A protein surface built mostly from helices poses a chemical problem for a binder. Its backbone groups are largely paired with one another, so recognition depends heavily on side chains, and any polar group stripped of water needs a new partner. The target here, a DUF4254 domain-containing protein from Nocardia, presented aromatic, aliphatic and charged side chains along its helices and an adjoining loop. The binder was a nanobody. All structures and binding outcomes described here were computed predictions, not measurements.

The target sequence was: MLRSAHALAELHARRAELRDPLLLTEIDCRRGELVDDINEWVEQELPQHRNGASLHTESLGAVVDRMARSWVDANQAIDSDGPRSDKTHKHWYHLAELVDGYTDLVIDVAGGRRRLPEQ

The starting nanobody was: AVQLQASGGGFVQPGGSLRLSCAASGFTSSIRGMGWFRQAPGKEREFVSAIVFIFGGTYYADSVKGRFTISRDNSKNTVYLQMNSLRAEDTATYYCAAKTSGYGYPYFEDVVSYWGQGTQVTVSS

The predicted pose of the binder on its target:
Amino acid sequence: MLRSAHALAELHARRAELRDPLLLTEIDCRRGELVDDINEWVEQELPQHRNGASLHTESLGAVVDRMARSWVDANQAIDSDGPRSDKTHKHWYHLAELVDGYTDLVIDVAGGRRRLPEQ
Amino acid sequence: AVQLQASGGGFVQPGGSLRLSCAASGFTSSIRGMGWFRQAPGKEREFVSAIVFIFGGTYYADSVKGRFTISRDNSKNTVYLQMNSLRAEDTATYYCAAKTSGYGYPYFEDVVSYWGQGTQVTVSS
């Protein structure tokens, strides 16, 4: 799972530098494969949920993909506008929100209080 | 609550090396990043280095880039600062810092949630 998350971040960084529709499509296909890999890991490794567990509507792979995109945006803001700019603060705040949501989701799924969509 | 224990400071000659450690205990699952600040006598505390736990991003002040390396041992909730090619201007009290949820930018003194006690680093001939 960690290797797939890092690979997603790399793909988002490359995507930000490309304009060719064929290369962008190849990047997006590879992102889809990594999302599927994460979702397969979840099905194999996370515990059974409790009766009445609340459904989280987004797959874990999709959550990680959104975090990876946000990570790239936050770091690119440092490079373009400097570490203390309003743009950088907004991007890092958004990343913090996504990371907190991911952490809460994983804790709740591991505790059986939430369940993830079947693929 | 989170407690931070910094160690590894000492006296060293210019060009020498030291490795600082910061061990976190308590409610460590809330930690999103850890880092190091330093303060020389009569000066403001300044950012040295940080590691953001998601994706493992590392950040350095310009004055230490290429000489210092931050790393993390997730299984021990510990971060390390390897300090090489030390100079007299690196002399300071070094403070470990941790941030929990919320704004997480690595030059993040304003969002530091917990501070460790300082460890003294002295670089002198």

Residues are numbered sequentially along each chain, not by an antibody scheme. Each variant was made from the best design up to that point, called the parent.

Versus the parent, Y59→E in CDR2 was predicted to bind far worse. The tyrosine had hydrogen-bonded to target N75 and rested against target W92, whereas the glutamate variant could not be placed reliably on the target. Exchanging a ring for a charge beside tryptophan was probably costly. Y59 stayed.

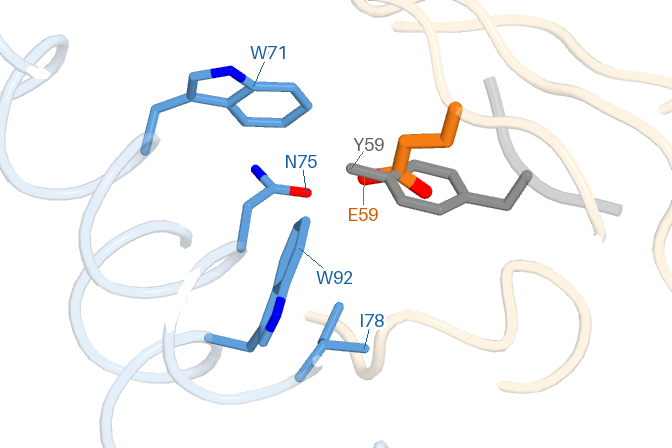
Y59→E is shown with the old side chain in gray, the new one in orange, and target W71, N75, I78 and W92 in blue. Only one of the repeated predictions is pictured each time, with dashes for its possible hydrogen bonds; the description keeps to bonds found in a majority of the models.

The modelled grip of the G56→D variant tightened. This CDR2 glycine had made no lasting contact, and aspartate only grazed target H6. A carboxylate can pair favorably with histidine, but so marginal a contact did not explain the gain. D56 was carried forward.

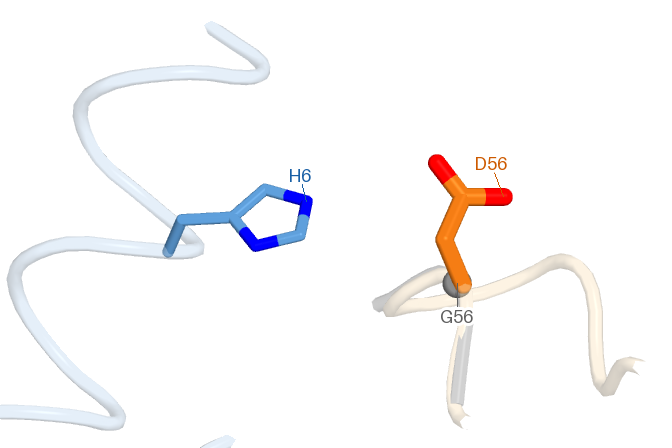
G56→D is shown beside target H6.

Under G102→L and F108→D together, both in CDR3, the interface was predicted to become stronger. Glycine's backbone hydrogen bond to target D100 gave way to leucine packing against target W92, L95, A96 and V99, a nonpolar patch suited to an aliphatic side chain. Binder position 108 lost its contact with target R84, while binder P106 reached target I78. The added burial plausibly helped, but neither substitution was tested alone. Both entered the parent.

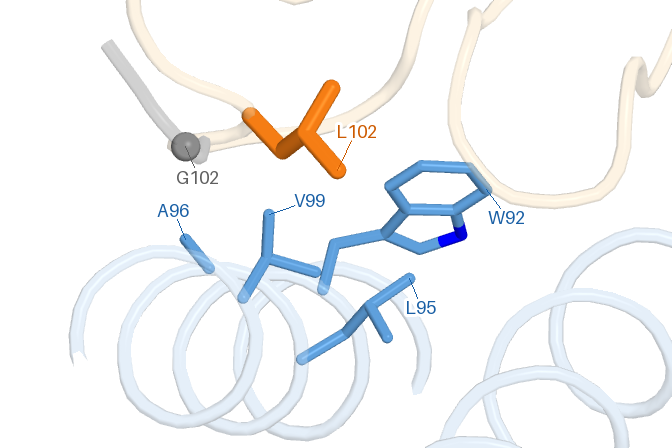
G102→L is shown with target W92, L95, A96 and V99, the old binder superimposed on the new pose.

Compared with this parent, F55→R in CDR2 was expected to bind much more weakly. Phenylalanine had nestled among target A5, A9, M67, A68 and W71, and with arginine no dependable binding arrangement emerged. These nonpolar neighbors presumably offered too little compensation for burying a charge. The parent was retained.

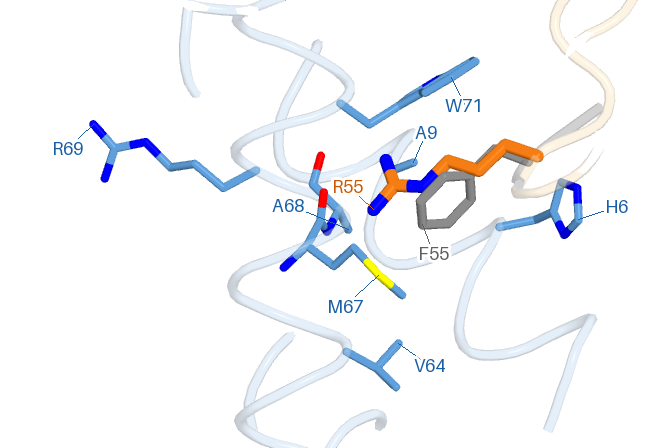
F55→R is shown on the parent's pose, near target H6, A9, M67, A68, R69 and W71.

The computed grip of the F55→I variant loosened greatly. Isoleucine touched target A5, H6 and W71 but missed A9, M67 and A68, and the neighboring binder residue I54 exchanged target W71 for target Y102. Hydrophobicity alone seemed insufficient, since a short, branched chain lacks the reach and flat face of a ring. The variant was set aside.

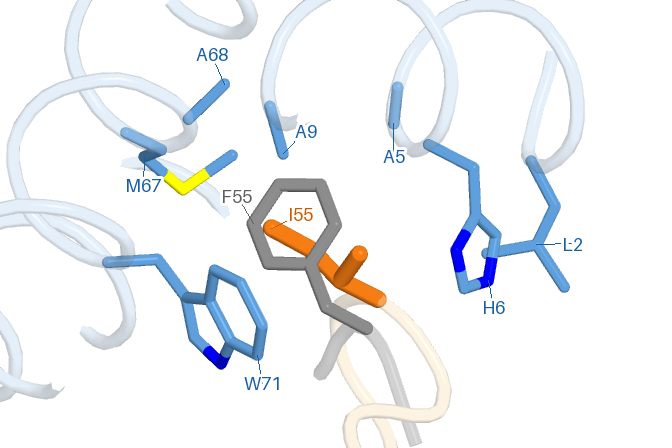
F55→I is shown among target A5, H6, A9, M67, A68 and W71.

With F55→S, the predicted interface became far weaker. The ring's packing around target M67 and W71 gave way to a complex too uncertain to interpret. A small, polar serine would probably leave that hydrophobic surface uncovered. F55 was kept.

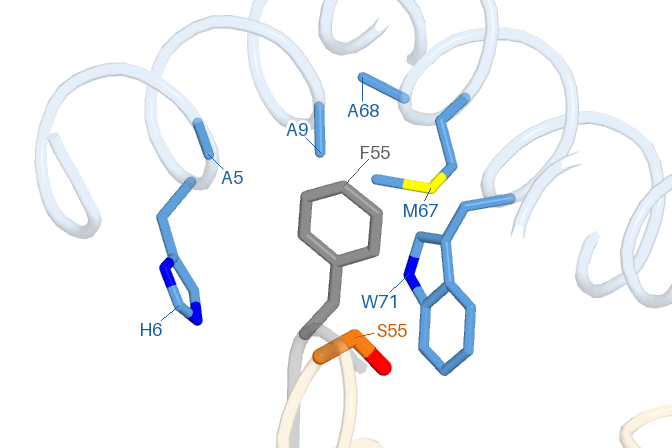
F55→S is shown on the parent's pose, with target A5, H6, A9, M67, A68 and W71.

Relative to the parent, R32→Y in CDR1 was predicted to bind better. Arginine had formed a salt bridge with target D100 and leaned on target T103. Tyrosine instead lay against target V99 and hydrogen-bonded to T103, a combination that may have outweighed an ion pair competing with water. Hydrogen bonds also appeared between binder D56 and target H6, and from the backbones of binder L102 and G104 to target W92, although contacts with target L95 and I78 were lost. Y32 joined the parent.

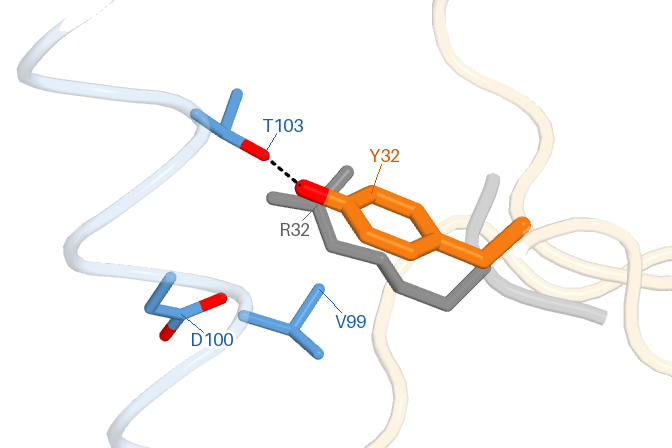
R32→Y is shown with target V99, D100 and T103.

The modelled grip of the variant combining F55→L with Y103→N in CDR3 loosened sharply. Leucine kept target W71 and met H6, but gave up the ring's alanine and methionine partners. Binder Y103 had spanned target Y93, A96 and E97, of which asparagine reached only Y93. The new hydrogen bonds to target H6 and W92 also disappeared. Both positions lost packing, so the penalty could not be assigned to either, and neither substitution was kept.

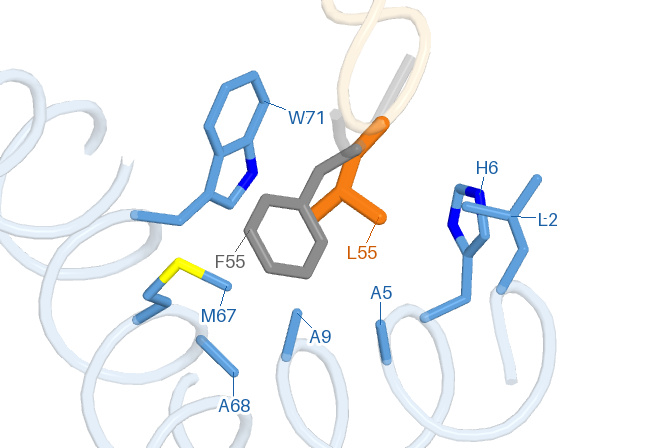
F55→L is shown among target A5, H6, A9, M67, A68 and W71.

Under F55→V, the interface was expected to weaken greatly. No trustworthy placement was found for this variant. Valine is shorter than isoleucine, and it probably fell further short of filling the space that phenylalanine had occupied between target A9, M67 and W71. The parent was unchanged.

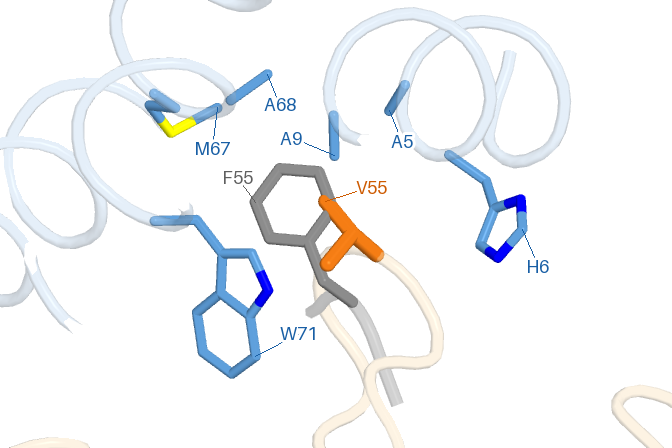
F55→V is shown with target A5, H6, A9, M67, A68 and W71.

Versus the parent, Y103→H was predicted to bind worse. Histidine preserved contact with target Y93 and A96 and added a hydrogen bond to target D100, but no longer touched E97. Nearby, binder G104 and Y105 lost their hydrogen bonds to target Y93 and H89, respectively. The smaller ring apparently supported the loop less well, and Y103 stayed.

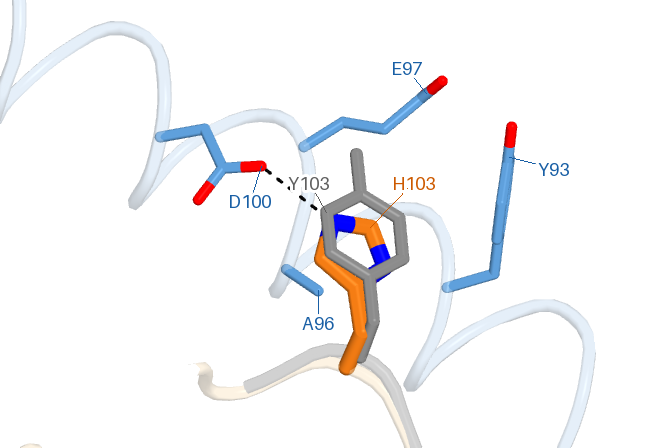
Y103→H is shown with target Y93, A96, E97 and D100.

The computed grip of the Y32→N variant slackened markedly. Tyrosine had engaged target V99 and T103, whereas asparagine found no stable partner, and hydrogen bonds elsewhere to target H6 and Y93 were lost. Asparagine can form hydrogen bonds, but it was probably too short to cross a gap that both arginine and tyrosine had spanned. Y32 was retained.

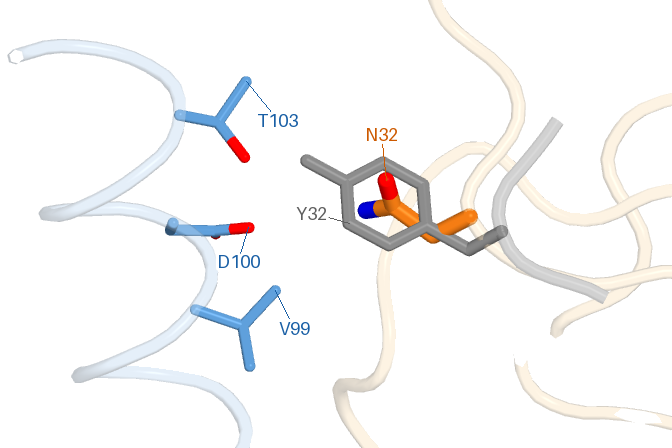
Y32→N is shown with target V99, D100 and T103.

With Y103→I and Y107→L together in CDR3, the predicted interface became much weaker. Isoleucine held on to target Y93 but lost A96 and E97. Binder Y107 had lain against target P83 and R84 and hydrogen-bonded to the P83 backbone, while leucine, which has no hydroxyl, made no persistent contact. Backbone bonds from binder L102 and G104 vanished too. Removing either ring could have been responsible, and the pair was dropped.

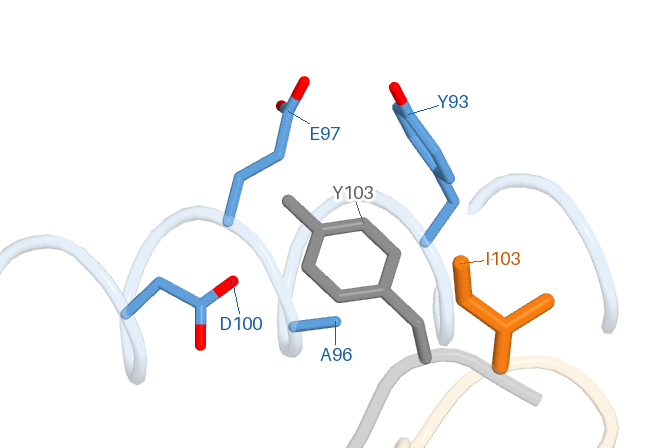
Y103→I is shown with target Y93, A96, E97 and D100.

Against the parent, G104→I in CDR3 was computed to bind far worse. The glycine backbone had hydrogen-bonded to target W92 and Y93, but isoleucine engaged nothing consistently, and binder L102 and Y105 lost hydrogen bonds as well. Glycine permits close approach and backbone angles that a β-branched residue resists, which the loop may have needed. G104 remained.

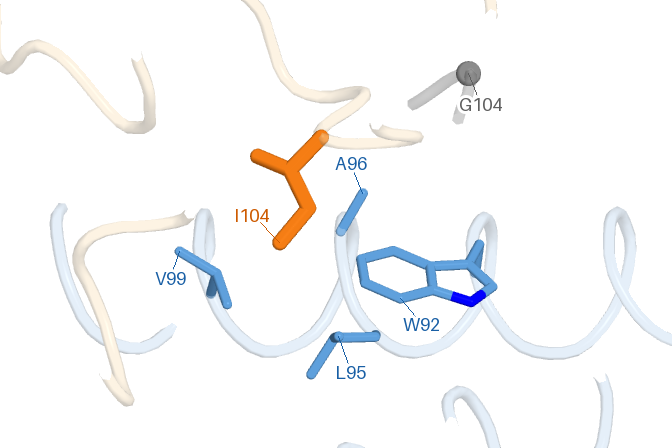
G104→I is shown with target W92, L95, A96 and V99, the old binder superimposed on the new pose.

The predicted grip of the Y59→F variant loosened. Phenylalanine still touched target N75 and W92 and added W71 and I78, but removing the hydroxyl removed the hydrogen bond to N75. Binder D56 and G104 also lost hydrogen bonds, while binder Y103 and Y105 gained others. Taken with the glutamate variant, this suggested that both ring and hydroxyl mattered. The tyrosine was kept.

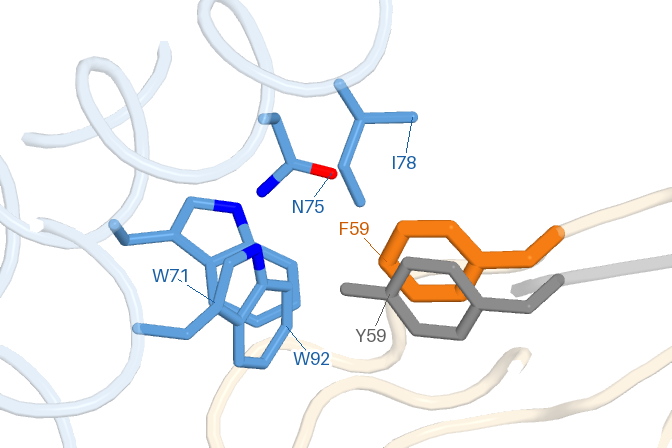
Y59→F is shown with target W71, N75, I78 and W92.

Under V52→F in CDR2, the modelled interface became far weaker. Valine had rested on target W71, and phenylalanine reached both W71 and W92. However, binder I54 lost its own contact with W71, and binder D56 lost its bond to target H6. The larger ring may have made room for itself by displacing the rest of the loop. V52 stayed.

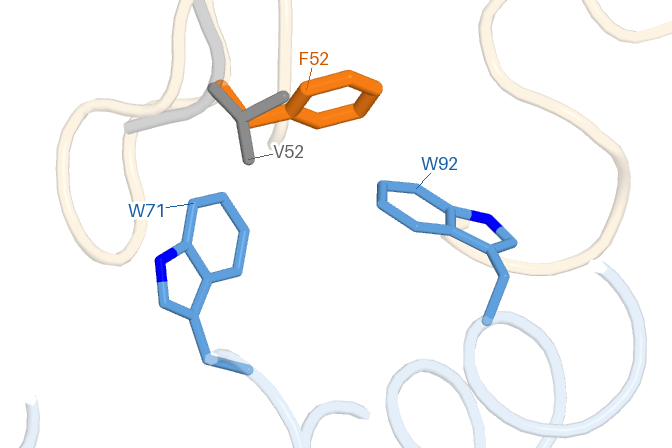
V52→F is shown with target W71 and W92.

The best design overall carried R32→Y, G56→D, G102→L and F108→D, and was predicted to bind far better than the starting nanobody.

Its sequence was: AVQLQASGGGFVQPGGSLRLSCAASGFTSSIYGMGWFRQAPGKEREFVSAIVFIFDGTYYADSVKGRFTISRDNSKNTVYLQMNSLRAEDTATYYCAAKTSLYGYPYDEDVVSYWGQGTQVTVSS

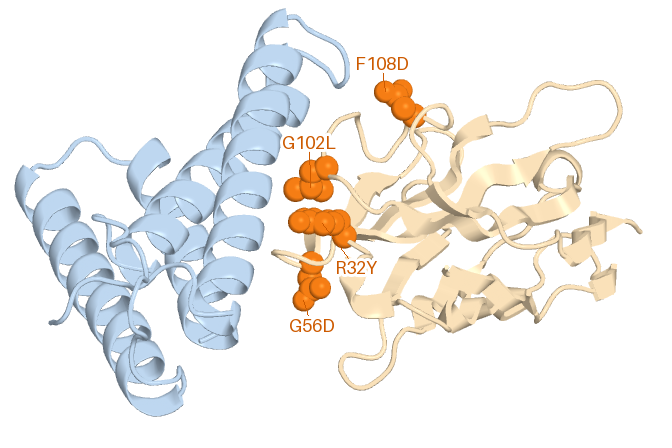
The whole final complex is shown with the target in pale blue, the binder in pale orange, and the side chains that differ from the start as orange spheres.

The predictions favored a binder that laid aromatic rings on the target's helices and secured them with hydrogen bonds. In CDR2, this meant phenylalanine at 55 against target A5, A9, M67, A68 and W71, tyrosine at 59 bridging target N75 and W92, a compact valine at 52, and aspartate at 56 near target H6. In CDR1, it meant tyrosine at 32, long enough to reach target V99 and T103.

In CDR3, the predictions favored tyrosine at 103 and glycine at 104, alongside binder Y105 and P106, which covered target W92 but were never varied. Leucine at 102, tyrosine at 107 and aspartate at 108 were supported only by paired substitutions. In the final model they supplied, respectively, packing against target A96 and V99, a hydrogen bond to target P83, and a salt bridge with target R84.

The predictions argued against charged, small or branched side chains at binder position 55, the loss of tyrosine at 32, 59 or 103, and added bulk at 52 or 104. An extra contact at one position was generally a poor trade when its neighbors lost their hydrogen bonds.